What a nanobody needs to fit a bacterial nucleotidyltransferase domain

On this bacterial nucleotidyltransferase domain-containing protein, the nanobody covers a surface where aspartates cluster on strands and an adjoining loop, near a helix presenting lysine, leucine and histidine. The structures here are all computer models, and the effects on binding are predicted from them rather than measured.

Target sequence: MYGLLDKDLEYILKGLSKFLQIEKALIFGSRAIGNYKKGSDIDLTIVGSEINDNILRELYDYLNEVCPIPYFFDLLHYENISNEKLKKHIDDYGKIIYNR

Starting nanobody: QVQLVESGGGLVQPGGSLRLSCAASGFPRLSGFMNWVRQPPGKGLEWVSGISSSGGFTTYADSVEGRFTIIRDNDKKMVYLQMTSLKTEDTAVYYCAKDKFNTGSSSNNPDAYDSEGQGTQVTVSS

Here is the predicted structure of the unmutated complex.
Amino acid sequence: MYGLLDKDLEYILKGLSKFLQIEKALIFGSRAIGNYKKGSDIDLTIVGSEINDNILRELYDYLNEVCPIPYFFDLLHYENISNEKLKKHIDDYGKIIYNR
Amino acid sequence: QVQLVESGGGLVQPGGSLRLSCAASGFPRLSGFMNWVRQPPGKGLEWVSGISSSGGFTTYADSVEGRFTIIRDNDKKMVYLQMTSLKTEDTAVYYCAKDKFNTGSSSNNPDAYDSEGQGTQVTVSS
Repeated sequence: MYGLLDKDLEYILKGLSKFLQIEKALIFGSRAIGNYKKGSDIDLTIVGSEINDNILRELYDYLNEVCPIPYFFDLLHYENISNEKLKKHIDDYGKIIYNR
Repeated sequence: QVQLVESGGGLVQPGGSLRLSCAASGFPRLSGFMNWVRQPPGKGLEWVSGISSSGGFTTYADSVEGRFTIIRDNDKKMVYLQMTSLKTEDTAVYYCAKDKFNTGSSSNNPDAYDSEGQGTQVTVSS
């Protein structure tokens, strides 16, 4: 699903669940649209008004440095997104992978 | 630290085409939201286009939509701007820019970006 193995999703969900401040997470971009290439980055956004820079940094490091997933994650905080077209893309095409 | 070097600018006639290049260094690979911004003569910064880390989301200022195409190659650490149907109002110094806070910015405020280079001059004139 989204070009990811079930075990890949399990590792991602494990990292997300460490932080109560994360209310929801969505995949967007090429993997959500279905036009990804082999090795495409994972565009991920997390939702939560209480998410801070420390949480973003810790999750980013977990996903990109610790997690045994062979793809690079770009991590956005939904509430910090200033581009309305990007918010609409996430709203229209984003795929929810995690709800607290 | 990321360093960005723009190239490919030049003098073209209206209706012409150019392809701008942006070479990134300081990382093993290019990541995150990338943008092209421009500064017309005697004016402030103007956002032109943006592209997500995967390349799956692209966005354009209304003034360039349909004429410009943003492309990235993360393995080669390159971002490109393919410009066609150039107009005199496209005359500017063009900069490649990474979001400072990874917000998917489409901001004209230079504080929204990490700016590393001198840019590349595009002049559209008869």

Numbering is sequential along each chain, with no antibody scheme. Initially, binder S52, S53 and S54 hydrogen-bond into the patch formed by target S30, D41 and D43. Binder R29 forms a salt bridge with target D41, binder F33 and F57 lean on target L86, and binder N102 hydrogen-bonds to target D74 and L75.

1. Think of S54T/F57Y as a predicted downgrade from the starting design, our first incumbent. Binder S54 hydrogen-bonds to target S30 and D43, while binder F57 lies against target K85, L86 and H89. The candidate cannot be placed reliably, so either the added methyl or the added hydroxyl could be responsible.

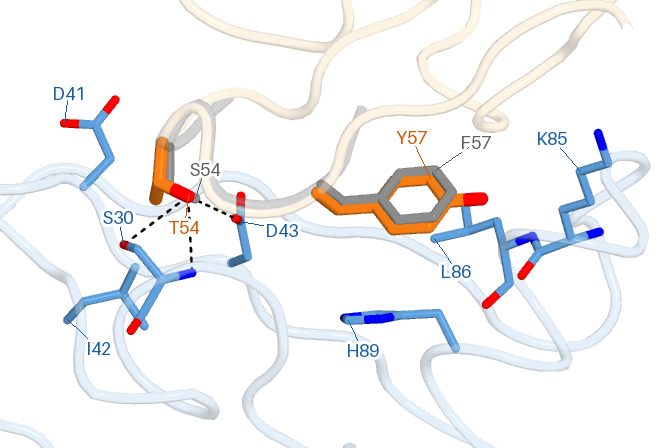
S54T/F57Y near target S30, D43, L86 and H89, with old side chains gray, new ones orange and target residues blue. Each close-up shows one of several predicted models, with close polar atoms joined by dashes; the description keeps to bonds found in a majority of the models.

2. For S105T/N109D, predicted affinity shows no real departure from the incumbent, which stays. Serine and threonine at binder 105 both just graze target S82, and neither residue at binder 109 holds a lasting contact.

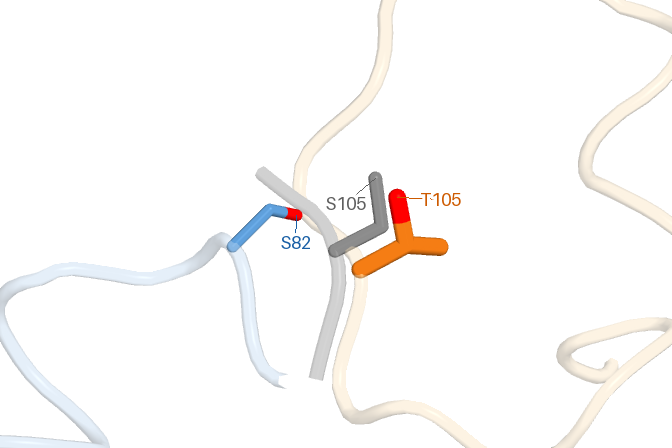
S105T beside target S82.

3. With S31R/S53R, the binder is predicted to underperform the incumbent badly. Binder S31 rests on target F72, and binder S53 hydrogen-bonds to target D41. Arginine looks attractive near aspartates, but no dependable pose emerges; perhaps two long side chains are too much to accommodate.

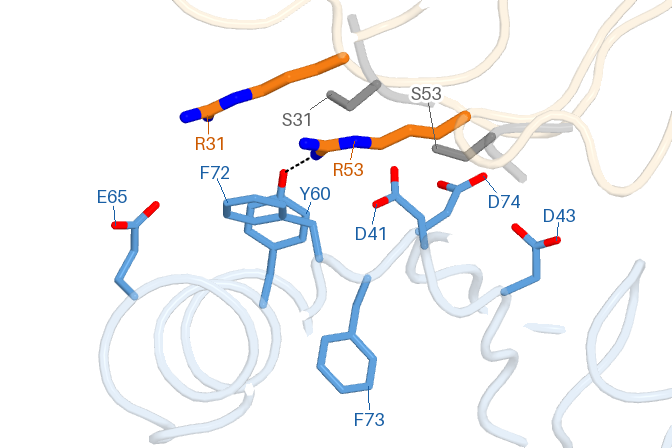
S31R/S53R around target D41, D43, F72 and D74.

4. S53R/F57H comes out as a large computed regression. It replaces both the serine between target D41 and D74 and the phenyl ring on target L86. Added bulk and a more polar ring are both plausible costs, though the model is too uncertain to show either.

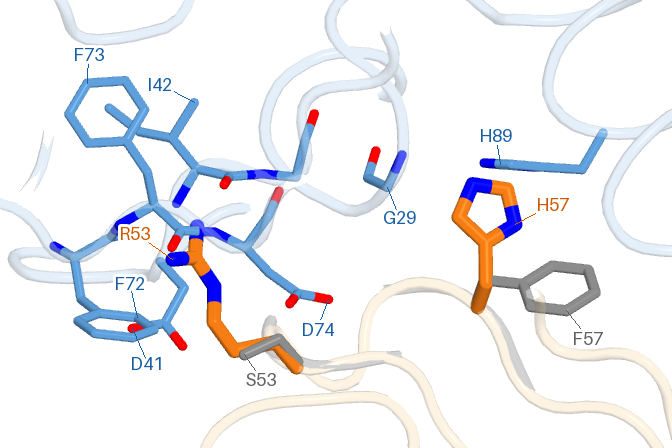
S53R/F57H laid onto the earlier design's pose, near target D41, D74 and H89.

5. Read R29M/G56W as a downgrade to predicted binding. Methionine cannot reproduce binder R29's salt bridge with target D41, and tryptophan needs room where binder G56 skims target G29, S30 and I33. Without a trustworthy pose, both explanations remain guesses.

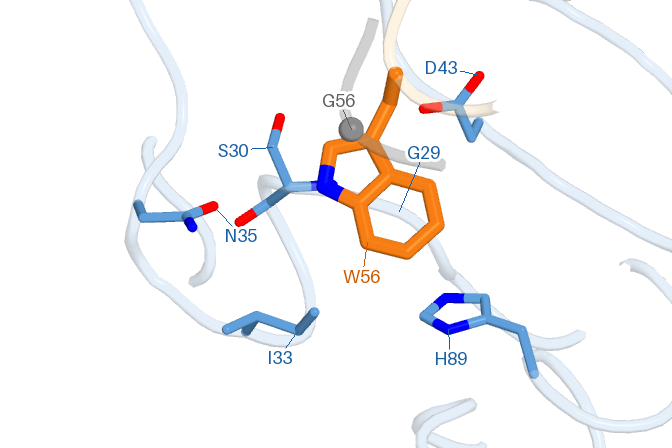
G56W near target G29, S30 and I33.

6. For R29N/S53T, expected affinity declines from the incumbent. The charge facing target D41 is again removed, and the serine bonded to that aspartate becomes a branched residue. Threonine keeps a hydroxyl, but the modelling does not establish where it goes.

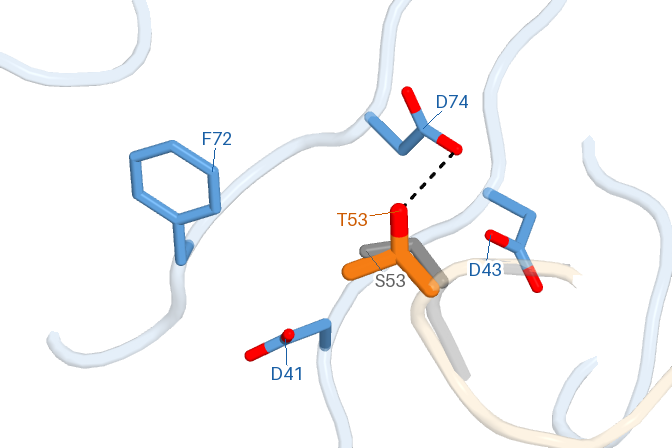
S53T among target D41, D43, F72 and D74.

7. With F33M/F57W, the modelled binder performs like the incumbent, and neither change is kept. Binder W57 retains the helix contacts and adds target N83, whereas binder M33 only brushes target D74 and L86. Binder F101 gains packing against target L56, R57 and Y60, but binder N102 and G104 lose hydrogen bonds. The gains and losses may cancel.

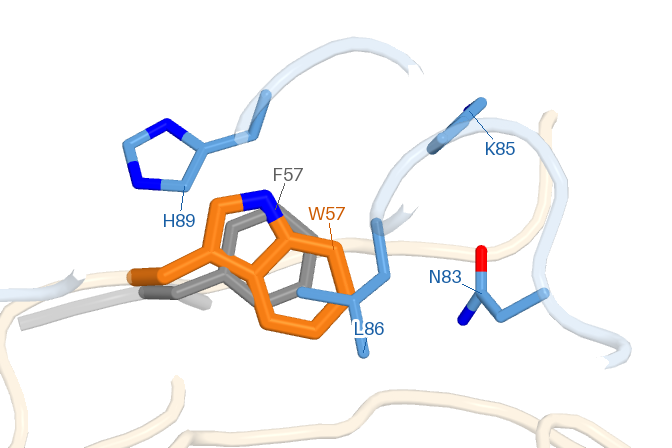
F57W beside target N83, K85, L86 and H89.

8. S54Y/G56N registers as a large predicted regression, with no reliable placement on the target. Tyrosine carries its hydroxyl much farther from the backbone than serine, so it probably cannot recreate binder S54's bonds to target S30 and D43. Losing the nearby glycine's flexibility may also matter.

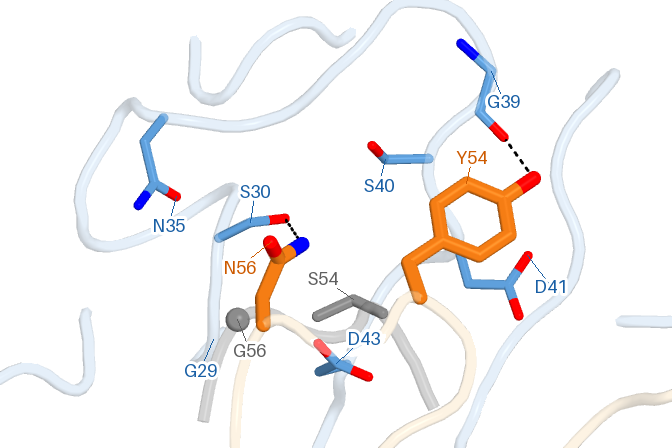
S54Y/G56N near target G29, S30, D41 and D43.

9. Think of S31A/S54Q as a major downgrade in the predictions. Alanine trims the residue touching target F72, while glutamine lengthens the one bonded to target S30 and D43. The new contacts are unresolved, but a tight space around binder 54 would fit the results so far.

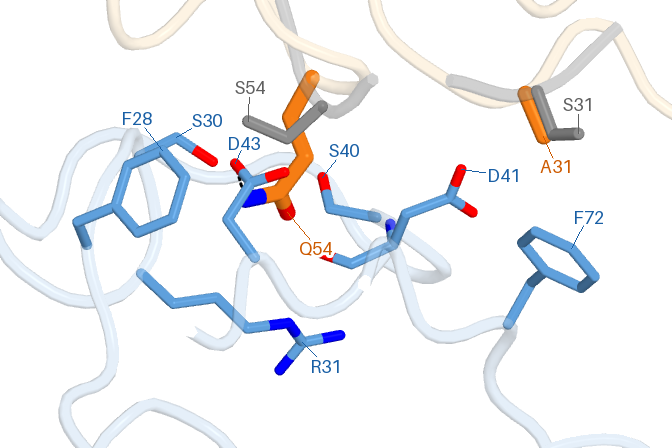
S31A/S54Q with target S30, D41, D43 and F72.

10. For F33W/F57Y, computed affinity falls below the incumbent's. Both original phenylalanines touch target L86, and enlarging them together may crowd it. No convincing pose is available to check that, and the tyrosine cannot be blamed separately.

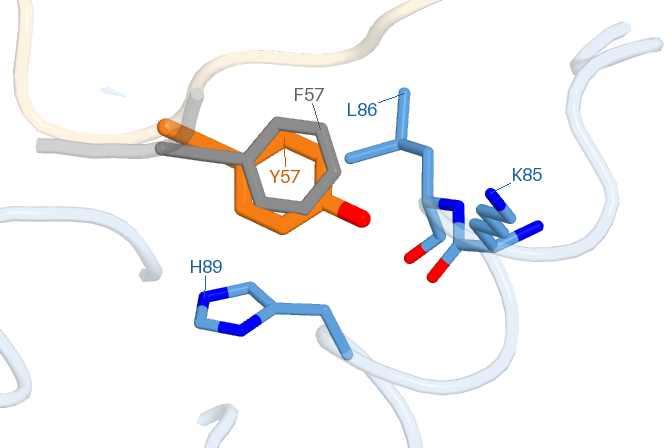
F57Y beside target K85, L86 and H89.

11. With F33I/N102G, the binder is predicted to outperform the incumbent by a wide margin, and both changes carry forward. Binder 33 switches its packing from target L86 to L76. At binder 102, asparagine's bonds to target D74 and L75 give way to a backbone-to-backbone hydrogen bond with target H77. Binder F101 settles against target L56 and R57, and binder T59 against target K85, although binder G104 loses its bond to target N83. Glycine may let the loop sit closer, but the two changes share the credit.

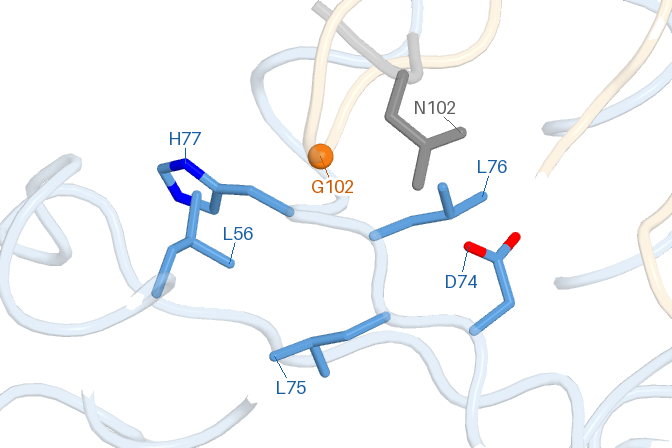
N102G near target D74, L75, L76 and H77.

12. R29Y/S53R is a modelled regression from this new incumbent. Binder Y29 still touches target F72, and the salt bridge to target D41 now comes from binder R53. Meanwhile, binder I33 shifts from target L76 to L86, and binder S54 stops packing against target D41. Moving the positive charge seems to disturb the surrounding fit.

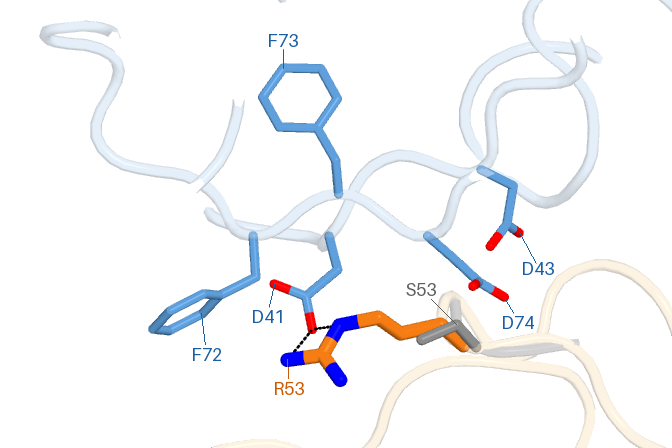
S53R among target D41, D43 and D74.

13. Consider S31L/G56A a downgrade to expected binding. Both positions gain packing, leucine against target Y60 and F72 and alanine against target G29 and S30. However, binder S52 loses its hydrogen bond to target D43, and binder S54 its bonds to target S30. The extra bulk may push the serine loop out of position.

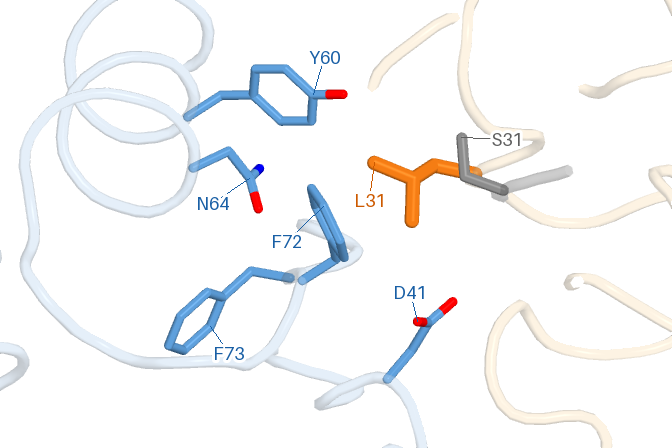
S31L beside target Y60 and F72.

14. For F57L/S105T, predicted affinity improves, and this candidate becomes the incumbent. Leucine keeps target L86 and H89 while releasing K85, and threonine turns a glancing contact with target S82 into a hydrogen bond. Binder T59 also gains a bond to target N83 and packing against L86. S105T made no such bond in candidate 2, so its behavior may depend on the other changes.

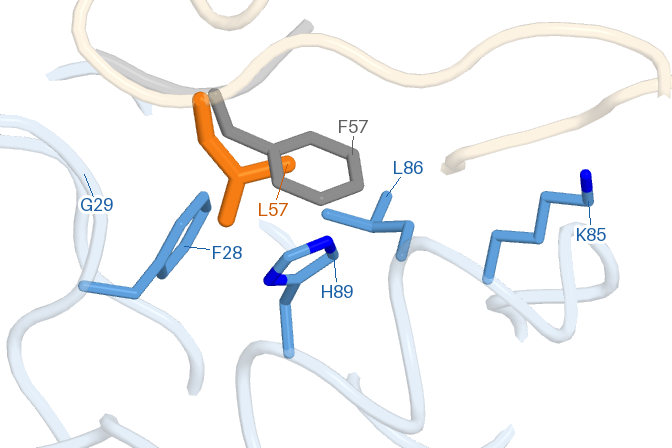
F57L near target K85, L86 and H89.

15. With S53G/L57H, the binder is expected to underperform the incumbent. Histidine still lies against target L86 and H89, but glycine gives up the hydrogen bonds to target D41 and D43. Binder S54 also loses its bonds to target S30, and binder T59 its packing against target L86. Small size alone appears insufficient at binder 53, though histidine may contribute.

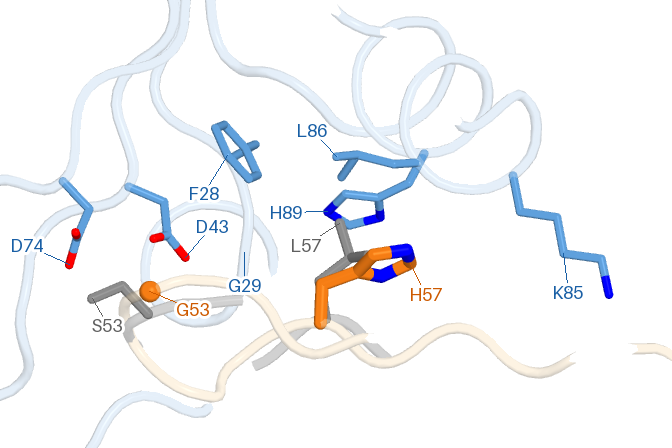
S53G/L57H with target D43, D74, L86 and H89.

16. S31Y/S53N comes out as a predicted regression. Tyrosine keeps the contact with target F72, and asparagine still bonds to target D41 and touches D74. Binder 53's backbone bond to target D43 disappears, as does binder S54's packing against target D41, suggesting a less snug loop.

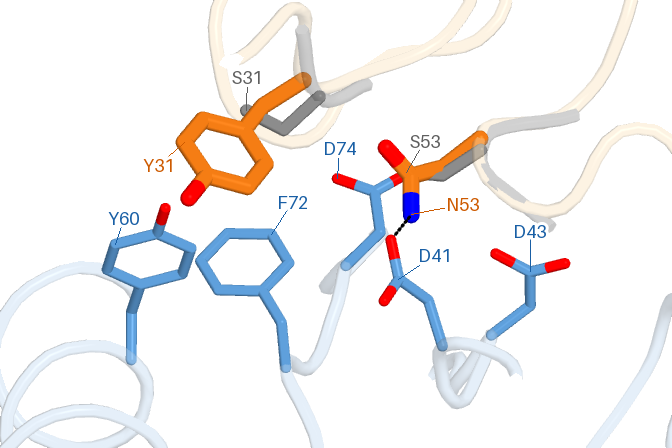
S31Y/S53N around target D41, D43, F72 and D74.

17. Think of S52D/L57F as a downgrade to modelled binding. Binder 52 trades a hydrogen bond to target D43 for a negative charge right beside it, which is probably repulsive. Restoring phenylalanine recovers its contact with target K85, while binder T59 loses target L86, so the reversion may cost something too.

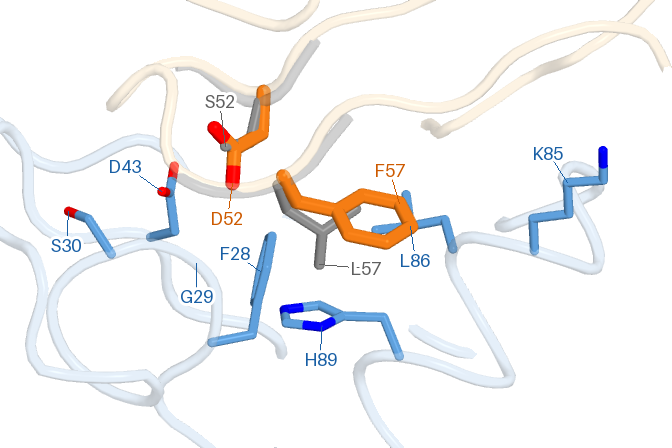
S52D/L57F near target D43, K85, L86 and H89.

18. For S53H/S54Q, computed affinity drops steeply from the incumbent. The two serines bonded into target S30, D41 and D43 become larger polar residues, and no credible pose results. The ability to hydrogen-bond probably helps little here without a matching length and shape.

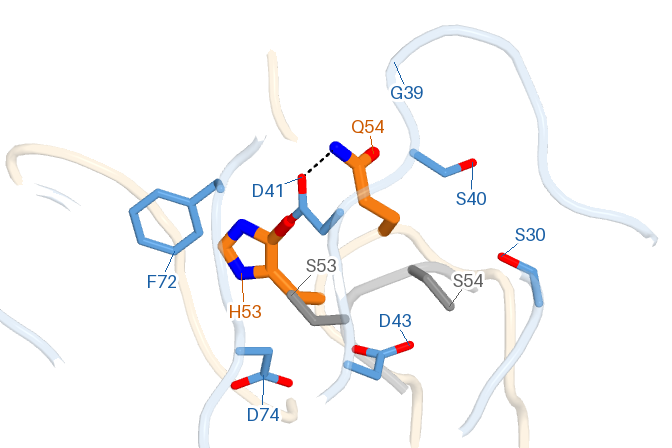
S53H/S54Q among target S30, D41, D43 and D74.

19. With S52R/S54D, the binder is predicted to fall far short of the incumbent. Both original serines hydrogen-bond to target D43. The candidate's placement is uncertain, but arginine could crowd this site and aspartate could be repelled by target D41 and D43.

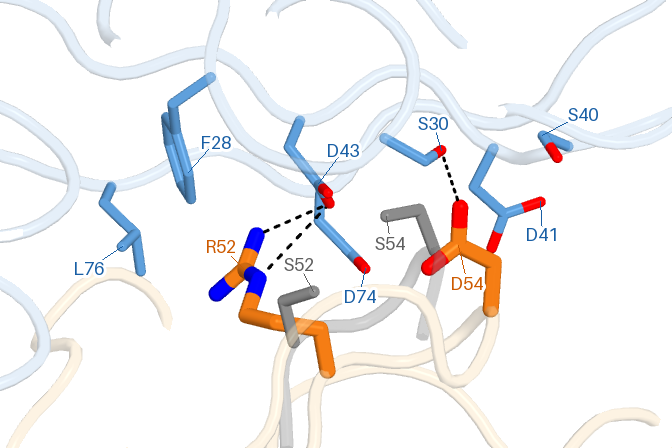
S52R/S54D near target S30, D41, D43 and D74.

The best design overall is candidate 14, carrying F33I/F57L/N102G/S105T. It is predicted to bind far better than the start, with moderate confidence in its modelled interface.

Final nanobody: QVQLVESGGGLVQPGGSLRLSCAASGFPRLSGIMNWVRQPPGKGLEWVSGISSSGGLTTYADSVEGRFTIIRDNDKKMVYLQMTSLKTEDTAVYYCAKDKFGTGTSSNNPDAYDSEGQGTQVTVSS

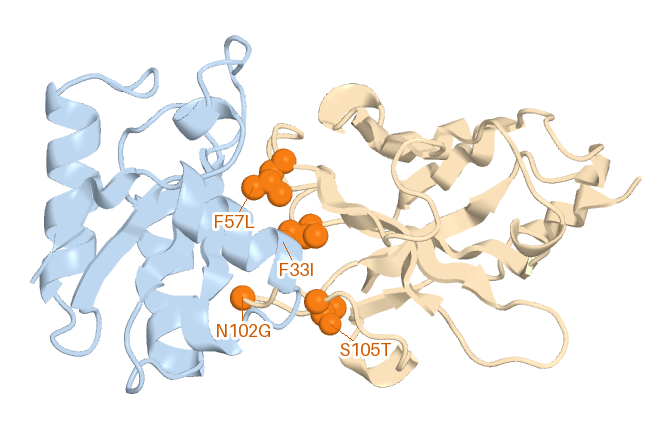
The final complex, with the target pale blue, the binder pale orange and side chains that differ from the start as orange spheres.

What the predictions favor at the target's acidic patch is a set of small, neutral hydrogen-bond donors: serines at binder 52, 53 and 54, facing target S30, D41 and D43. Every candidate altering one of them fares worse, although each carries two changes. The models also favor keeping binder R29 for its salt bridge to target D41, with serine at binder 31 and glycine at 56.

Elsewhere, the preferred design uses aliphatic side chains, with binder I33 on target L76 and binder L57 on target L86 and H89. Binder F101 covers target L56, R57 and Y60, binder G102 pairs its backbone with target H77, and binder T59 and T105 hydrogen-bond to target N83 and S82, respectively. Binder D62 and E65, never varied, form salt bridges with target K85.

The predictions argue against adding bulk or negative charge to the serine loop, removing its hydroxyls, or enlarging the rings at binder 33 and 57 together. Extra packing is not favored when it comes at the expense of that loop's hydrogen bonds.